The target was the putative PIN family toxin of a toxin-antitoxin system from Rhodocyclus, possibly shown as a single domain of the full protein.

Target sequence: MPEPQSSANTSRSGDCHAAATAAGGTPRRLVLDTNIVIDLLHFADPATVWLNEPIADGSVRCFATQECIDELASVLPRPQFRLDAAAVERILARYLELVTLVDDSALDAGVIDAIPRCRDRDDQKFLVLAAFAEADLLITRDRELLRLALPGRRAPPCAIKTAAAARDWLATSATQELVGAVDQATQA
Starting binder sequence: MPSDEEDEEEIDRVVERIGERIAKKHRNISPKSRERLAKSLRRVFPAALFSYREEKREQERRRQ

Predicted starting complex, target first:
């Protein structure tokens, strides 16, 4: 009755080990819009703070450009946030600690042209960044960005979700990312 | 009340501190990209700082 090794694999040469080691635990690649950054870093919004742990343990990487930093810097001093200059600087510093800065200015024009246009033109930069960084997910609460993920539209460069939906997506996508890494290796 | 000179000095200090953080944490960003970011911060931060200080001055006047 060889049932005691339910954790034992049916084939050691072809088991999940190859799939797990092929991926090596590749971090999921995220883009956060400006409002999500403020929710996380200024308000400590319960819908967003779950991001702190996967960022700290390296299972998530967040990407930003110069334009993302410019927008955050221009928005934080608005009166509704009640921040002095030192607090604005502290939030900018925390943002720089959590992101990988990239320069997406060299992104191929053909790739840029394939990106769906957001009705909120100020948000187009997040879609361009997502394409450049090969992001898995853009987190936003902007309805115009979220609309781009609806069926029947030109495909956006990545999944687009609210912070709450992103938490569920990340919990599920650990298995899907492992499967995707195996598929990527077989297609290369 | 903050003067234009005080604002400029504060902006310079912020830009310098942000540049140091980039140099420590974002080694992969080229010096050219870091300089572009510094120029961008110098362009956007003064307007933001001015708006904040105008509201603070207004609050102080109302307290008097």
């Amino acid at each position: 009755m060889p049932e005691p090794q339910s954790s034992a694999n049916t084939s050691r040469s072809g088991d999940c080990h190859a799939a797990a080691t092929a991926a090596g635990g590749t971090p999921r690649r995220l883009v956060l819009d400006t409002n999500i950054v403020i929710d996380l870093l200024h308000f400590a919004d319960p819908a967003t703070v779950w991001l702190n742990e996967p960022i700290a343990d390296g299972s998530v990487r967040c990407f930003a450009t110069q334009e993302c930093i410019d927008e955050l810097a221009s928005v934080l001093p608005r009166p509704q946030f009640r921040l002095d200059a030192a607090a604005v600087e502290r939030i900018l510093a925390r943002y720089l600690e959590l992101v990988t800065l990239v320069d997406d200015s060299a992104l191929d024009a053909g790739v840029i042209d394939a990106i769906p246009r957001c009705r909120d033109r100020d948000d187009q930069k997040f879609l361009v960044l997502a394409a450049f960084a090969e992001a898995d997910l853009l987190i936003t609460r902007d309805r115009e960005l979220l609309r781009l993920a609806l069926p029947g539209r030109r495909a956006p460069p990545c999944a687009i979700k609210t912070a709450a939906a992103a938490r569920d997506w990340l919990a599920t996508s650990a298995t899907q990312e492992l499967v995707g890494a195996v598929d990527q290796a077989t297609q290369a | 009340m903050p003067s234009d000179e005080e604002d400029e000095e504060e902006i310079d200090r912020v830009v310098e501190r942000i540049g140091e953080r980039i140099a420590k944490k974002h080694r992969n960003i080229s010096p050219k990209s870091r300089e572009r970011l510094a120029k961008s911060l110098r362009r956007v931060f003064p307007a933001a700082l001015f708006s904040y200080r105008e509201e603070k001055r207004e609050q102080e006047r109302r307290r008097q």

Every structure described here was computed, and whether a substitution raised, lowered or preserved binding was also judged by computation, not by measurement.

The first mutant carried L41A. L41 sat in the binder's second helix, where it made only slight contact with the target's A73. The L41A change was predicted to hurt binding, and by a large margin. No trustworthy placement of the mutant on the target emerged, so there were no new contacts to read. Alanine keeps the nonpolar character but gives up most of the side chain's bulk, which may have mattered here. The light contact with A73 does not by itself explain so large a drop.

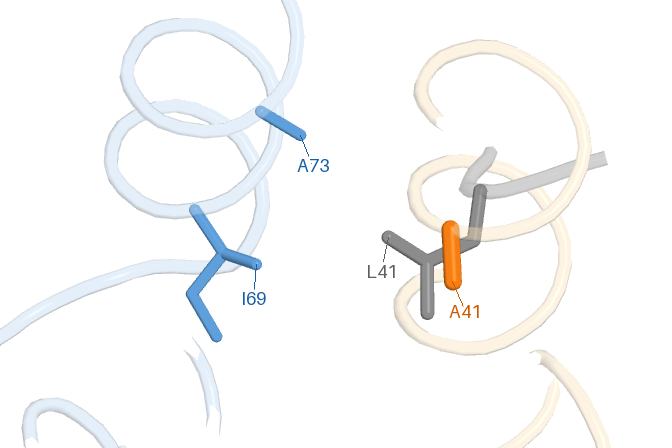
Close-up of L41A, with the old side chain in gray, the new one in orange and the target's I69 and A73 in blue, the mutant laid onto the earlier design's pose. In every panel, a dashed line is a polar contact in that particular model; the text goes by what most predictions agree on, which may be fewer bonds.

The next mutant paired E10H, in the first helix, with S40K, in the second. In the reference, still the starting design, E10 brushed the target's A85, while S40 hydrogen-bonded to the target's D70. If E10H and S40K were tested together, the mutant should come out far behind the reference, according to the prediction. Neither new side chain could be placed with confidence. Lysine's positive charge might have been expected to suit D70, so charge alone does not account for the result, and the pair cannot be separated.

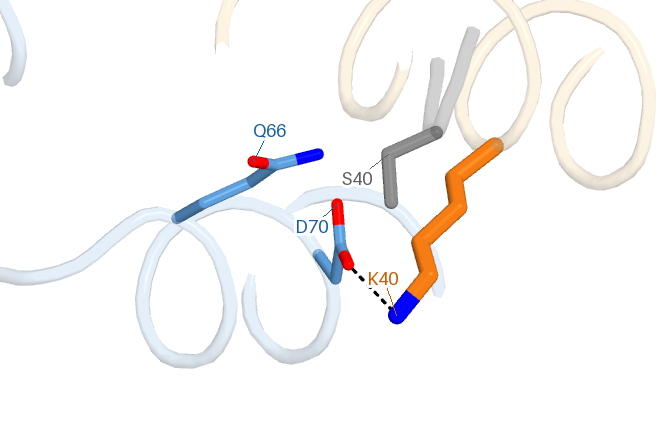
Close-up of S40K, showing the old and new side chains near the target's Q66 and D70.

The mutant after that changed the same serine alone, as S40Y. The reference still had S40 in its hydrogen bond with the target's D70. Given S40Y, the mutant was expected to fall well short of the reference in binding the target. Its pose was again too uncertain to give reliable contacts. Tyrosine also has a hydroxyl group, but it carries it on a large aromatic ring, and a likely reason for the loss is that this spot beside D70 had little room for that bulk.

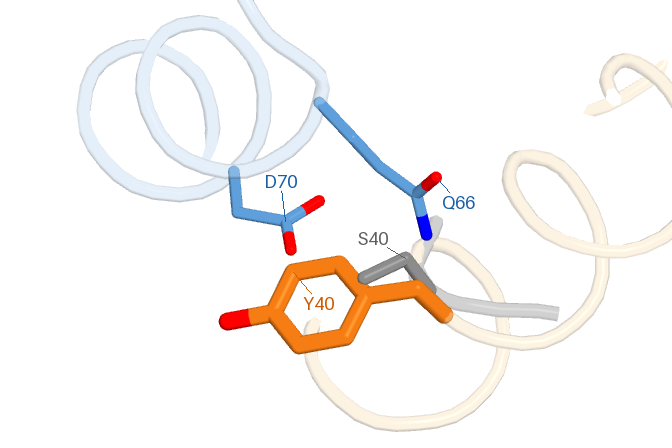
Close-up of S40Y, with the mutant laid onto the earlier design's pose and the target's Q66 and D70 drawn.

L37Q came next, also in the second helix. L37 packed against the target's Q66 and I69 in the reference. The L37Q change was predicted to hurt binding, by a clear but not extreme margin. The computed complex gave no dependable position for Q37. Glutamine is similar in length to leucine but polar, so the probable cost was a poorer match to the greasy side chain of I69.

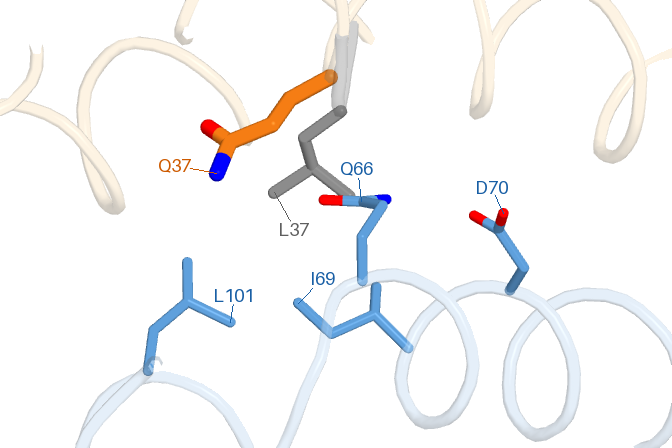
Close-up of L37Q, with the target's Q66, I69, D70 and L101 drawn.

Another mutant combined R17N in the first helix with F45Y in the second. In the reference, R17 formed a salt bridge with the target's E89, and F45 packed on the target's V88. If R17N and F45Y were tested together, the prediction was that the mutant should come out behind the reference, again by a plain margin. No confident arrangement at the interface was found. Asparagine has no charge with which to keep the salt bridge to E89, which may explain part of the loss. The share due to the added hydroxyl of Y45 remained unknown.

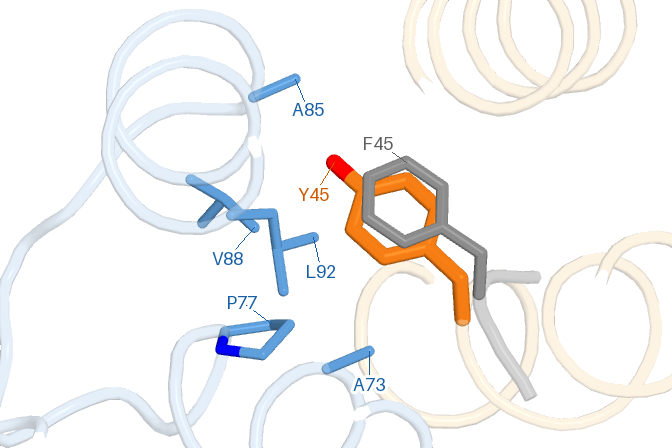
Close-up of F45Y, with the target's A73, P77, A85, V88 and L92 drawn.

I18L altered the middle of the first helix. I18 packed on the target's E89 in the reference. Given I18L, the mutant was expected to surpass the reference in binding the target, and it became the new reference. L18 kept its contact with E89 and also packed on L92, A93 and L96. Elsewhere, the backbone of L37 gained a hydrogen bond to Q66, while H26 lost its packing on V99. Leucine and isoleucine are equally greasy but differently branched, so the gain probably came from shape, with L18 meeting more of the target's nonpolar surface.

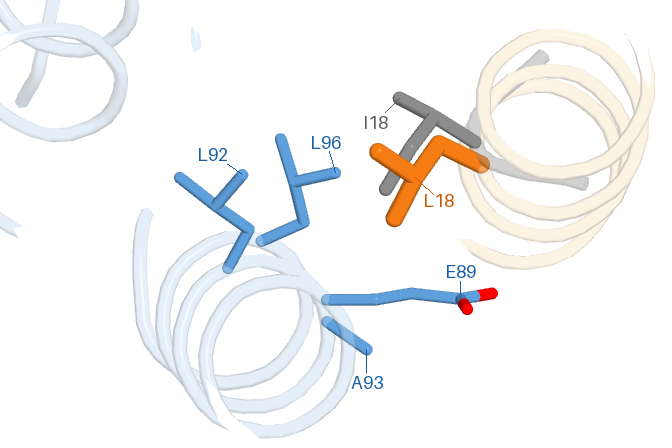
Close-up of I18L, with the target's E89, L92, A93 and L96 drawn.

With L18 in place, the next mutant carried R21L, one helical turn further along. R21 packed on the target's A93 and formed a salt bridge with its E97. The R21L change was predicted to help binding by a clear margin, and it was carried forward. L21 still touched A93 and E97 and added packing on L96, and S33 gained a hydrogen bond to D103. The salt bridge was gone, yet the computed ranking rose, perhaps because a nonpolar side chain suited A93 and L96 better than a charged one.

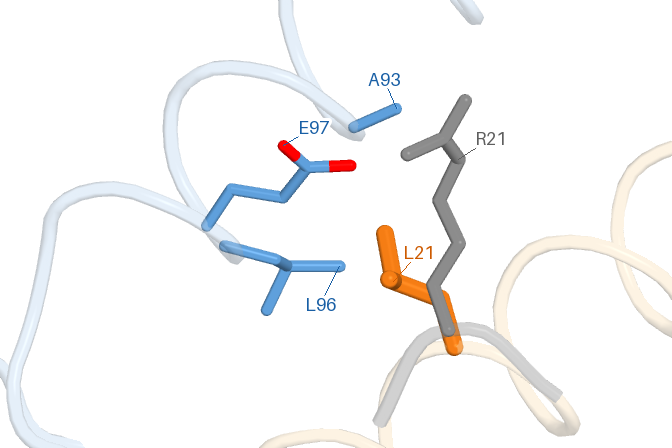
Close-up of R21L, with the target's A93, L96 and E97 drawn.

The following mutant joined L37I to L41K, both in the second helix. In the new reference, L37 packed on the target's Q66 and I69, and L41 lightly touched I69, D70 and A73. If L37I and L41K were tested together, the mutant should come out far behind the reference, by the prediction. I37 kept Q66 but lost I69, and K41 held no steady contact. The whole binder also shifted: K25 gained hydrogen bonds to the backbone of L96 and V99, while H26 lost its own to L96 and L21 lost its packing on L96 and E97. One plausible cost was a charged lysine replacing a greasy residue beside I69 and A73, though the two substitutions were not separated.

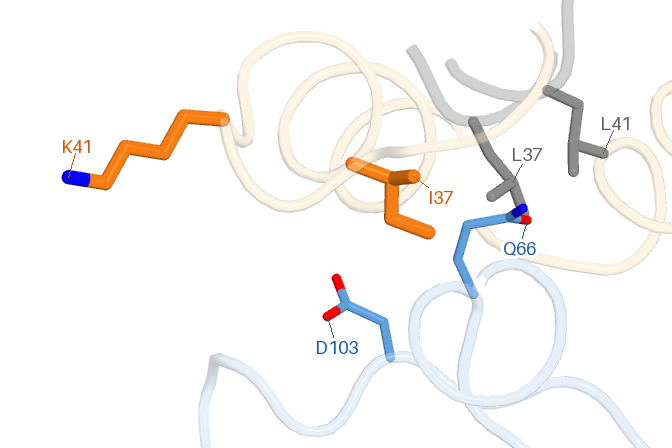
Close-up of L37I and L41K, with the old binder laid onto the new pose and the target's Q66 and D103 drawn.

L41K returned in another mutant, this time with E55V near the far end of the second helix. In the reference, L41 made the same light contacts with I69, D70 and A73, and E55 packed on the target's P79. Given L41K and E55V, the mutant was expected to fall short of the reference in binding the target, by a plain margin. Neither K41 nor V55 kept a steady contact, and the pose moved again. K25 picked up contacts around L96, V99 and L101, while L18 lost A93 and L21 lost E97. The shift blurs the cause, but the loss again fits a poor match between lysine's charge and the nonpolar surroundings of position 41.

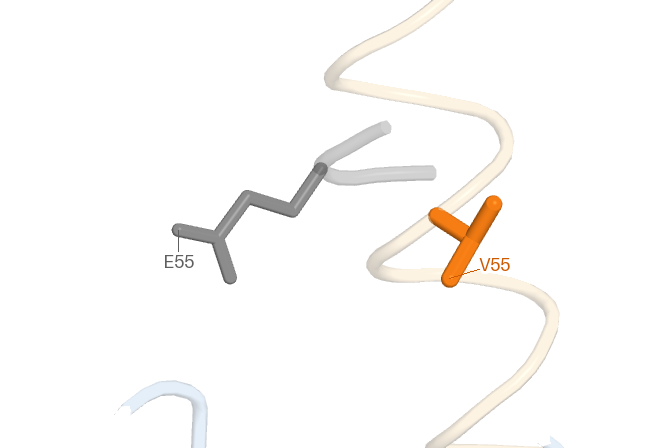
Close-up of E55V, with the old binder laid onto the new pose and no target residue close enough to be drawn.

L41S then tested the same position by itself. L41 was still in light contact with the target's I69, D70 and A73. The L41S change was predicted to hurt binding badly, and the reference stood. The mutant had no pose that could be relied on. Serine is both smaller and more polar than leucine, so lost greasy bulk is the likeliest explanation, although the few contacts of L41 seem too slight to account for the whole drop.

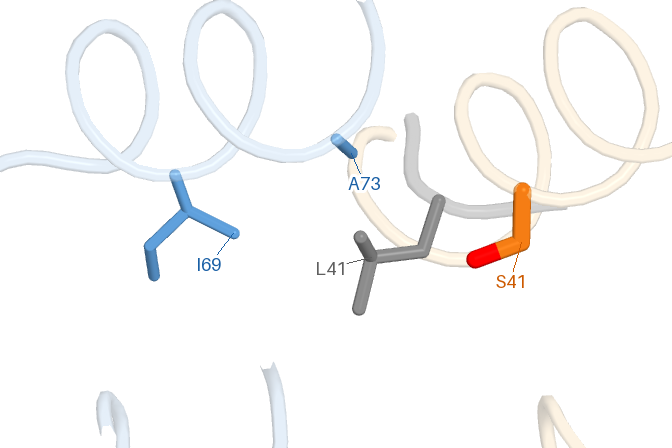
Close-up of L41S, with the target's I69 and A73 drawn.

The next mutant carried I22F in the first helix and Y52E in the second. I22 packed on the target's L96, and Y52 only grazed P77 and L83. If I22F and Y52E were tested together, the prediction was that the mutant should come out ahead of the reference, and both were carried forward. F22 packed on L96 and also reached L101. E52 lay against D84, a residue of like charge, which looks unfavorable. R36 exchanged a salt bridge with D103 for one with D70, F45 gained A85 and E89, S33 lost its hydrogen bond to D103, and L37 lost its packing on Q66. The larger aromatic ring at position 22 may have helped by covering more nonpolar surface, but the pair was never split.

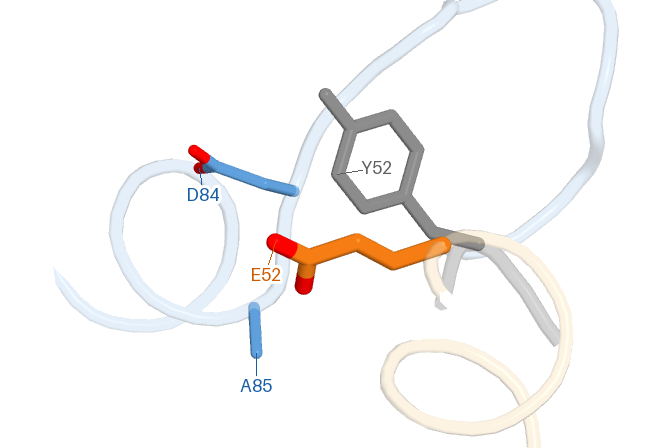
Close-up of Y52E, with the old binder laid onto the new pose and the target's D84 and A85 drawn.

L21H revisited a position already changed once. L21 packed on the target's A93, L96 and E97. Given L21H, the mutant was expected to fall short of the reference in binding the target, by a plain margin. H21 kept A93 and E97 and gained a hydrogen bond to E97, but it lost L96. Farther away, R36 lost its salt bridge with D70 and A48 its packing on A85. The polar gain apparently did not make up for the lost greasy contact.

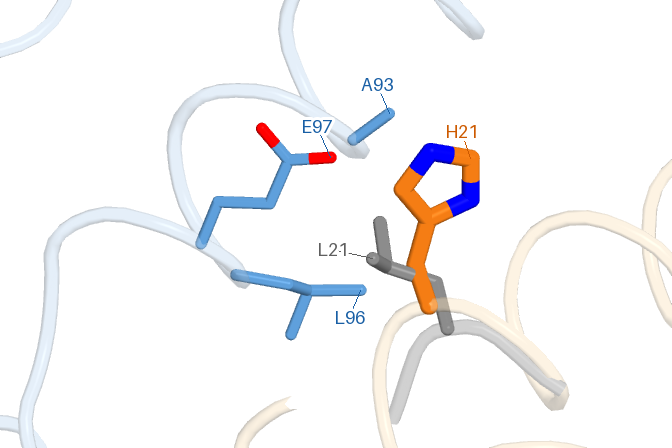
Close-up of L21H, with the target's A93, L96 and E97 drawn.

Another mutant paired H26N, in the loop between the helices, with S40T. H26 hydrogen-bonded to the backbone of the target's L96 and packed on V99 and L101, while S40 hydrogen-bonded to D70. The H26N and S40T changes together were predicted to be roughly neutral for binding, so the reference was kept. N26 retained only a faint contact with L101. T40 kept the hydrogen bond to D70 and also packed on it. A loss at one position may have offset a gain at the other, but this mutant alone could not show that.

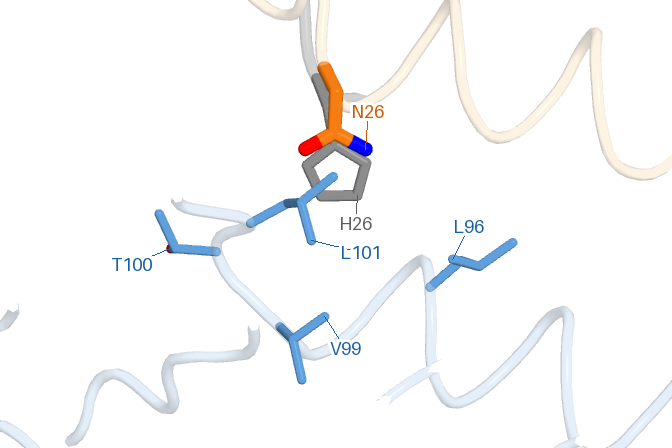
Close-up of H26N, with the target's L96, V99, T100 and L101 drawn.

H26N appeared again, now beside K25R at the end of the first helix. K25 packed on the target's E97, and H26 made the same contacts with L96, V99 and L101 as before. If K25R and H26N were tested together, the mutant should come out behind the reference, on the computed evidence. R25 packed on E97 and added a hydrogen bond to its backbone, but N26 again only skimmed L101, and I29 lost its packing on L101. The smaller asparagine's thinner contact with the loop is a reasonable suspect, though the pairing leaves it unproven.

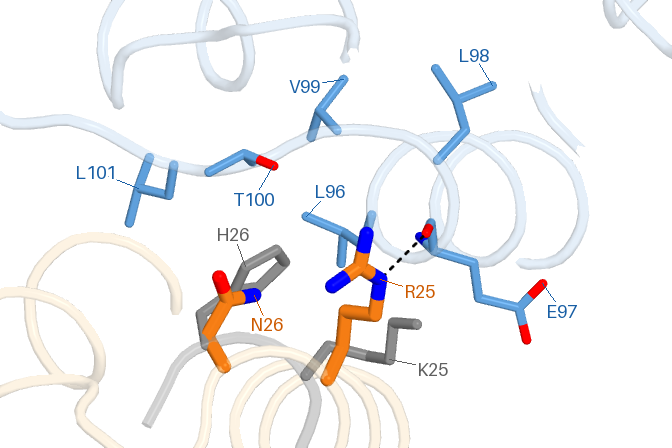
Close-up of K25R and H26N, with the target's L96, E97, L98, V99, T100 and L101 drawn.

K25R was next combined with S40T, leaving H26 as it was. K25 packed on the target's E97, and S40 hydrogen-bonded to D70. Given K25R and S40T, the mutant was expected to surpass the reference in binding the target, and both substitutions were carried forward. R25 stayed packed on E97, and T40 kept its hydrogen bond to D70 while adding packing there. Threonine offers the same hydroxyl as serine plus a methyl group, which may have contributed. How much of the gain belonged to either substitution was not resolved.

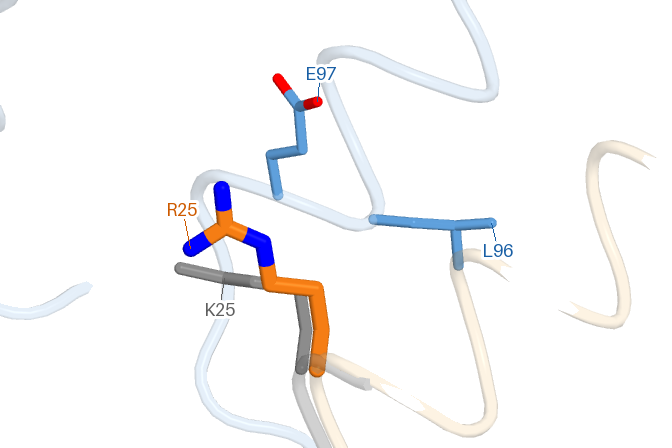
Close-up of K25R, with the target's L96 and E97 drawn.

V14I followed, near the start of the first helix's contact with the target. V14 packed on the target's E89. The V14I change was predicted to be about neutral for binding, and the reference kept its valine. I14 packed on E89 just as V14 had, while A48 lost its contact with P77. The two side chains are close in size and equally nonpolar, which fits the small effect.

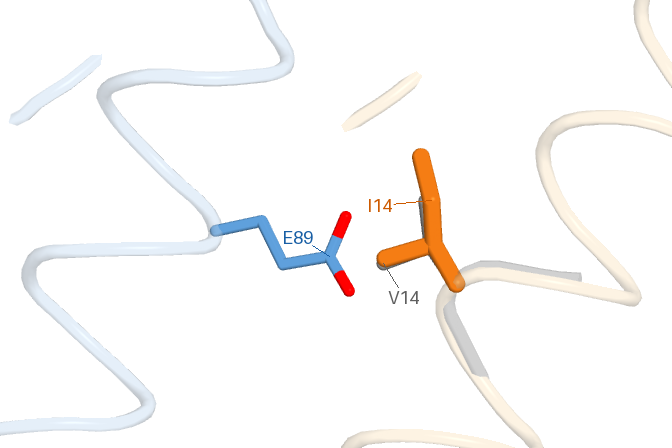
Close-up of V14I, with the target's E89 drawn.

A48L changed the second helix where A48 packed on the target's P77 and A85. If A48L were tested, it should come out ahead of the reference, by the prediction, and it was carried forward. L48 kept both contacts and added V88, and V44 gained P77. Against this, T40 lost its packing on D70, E55 lost a salt bridge with R82, and E10 came near the like-charged E89. The larger nonpolar side chain probably paid for these losses by filling more of the greasy surface.

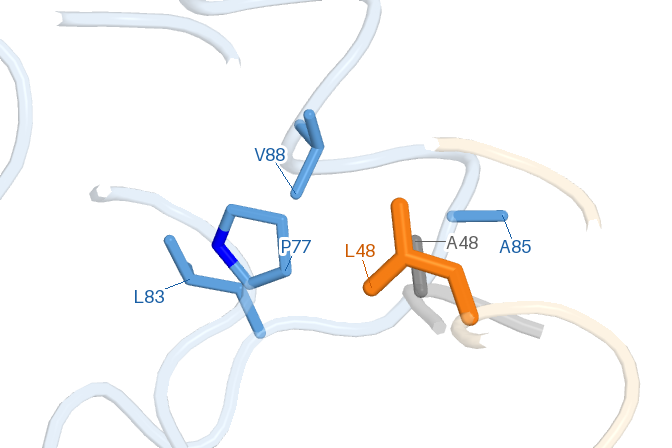
Close-up of A48L, with the target's P77, L83, A85 and V88 drawn.

That mutant was the overall best, combining I18L, R21L, I22F, K25R, S40T, A48L and Y52E. It was predicted to bind far better than the starting design, with a confidently modelled interface.

Final binder sequence: MPSDEEDEEEIDRVVERLGELFAKRHRNISPKSRERLAKTLRRVFPALLFSEREEKREQERRRQ

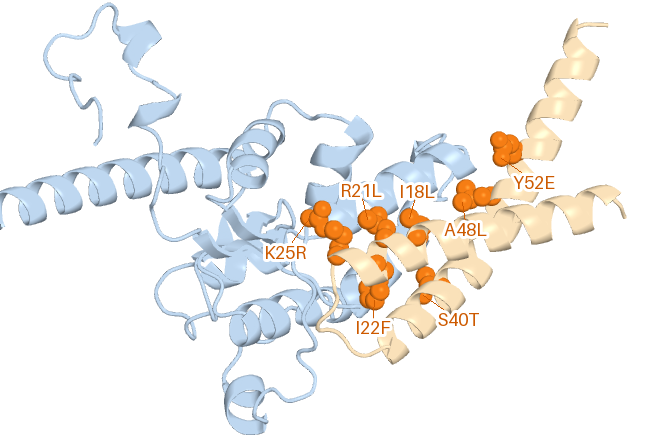
The whole final complex, with the target in pale blue, the binder in pale orange and the side chains that differ from the start as orange spheres.

For this target, the predictions favored a greasy core flanked by a few well-placed polar contacts. On the first helix, leucine was preferred at positions 18 and 21, against the target's E89, L92, A93, L96 and E97, and position 14 accepted either valine or isoleucine. On the second helix, leucine at 48 suited P77, A85 and V88. Leucine at 41 was worth keeping: alanine and serine each failed there alone, and lysine failed in both pairings. Leucine at 37 was favored over glutamine, while isoleucine was seen only alongside L41K. Phenylalanine at 22 looked promising but arrived with Y52E, whose closeness to D84 gave no clear reason to copy it.

Beside D70, the predictions favored a small hydroxyl side chain at position 40. Tyrosine failed alone and lysine failed in a pair, while threonine was tolerated or better in its pairings. R17 and F45 were best left alone, since their joint replacement was unfavorable, though neither was tested singly. H26 also deserved caution: asparagine thinned its contacts and never appeared in an improved mutant. Arginine at 25 had mixed results that depended on its partner. The main things to avoid were polar or shortened side chains where the binder meets the nonpolar surface, and bulk beside D70.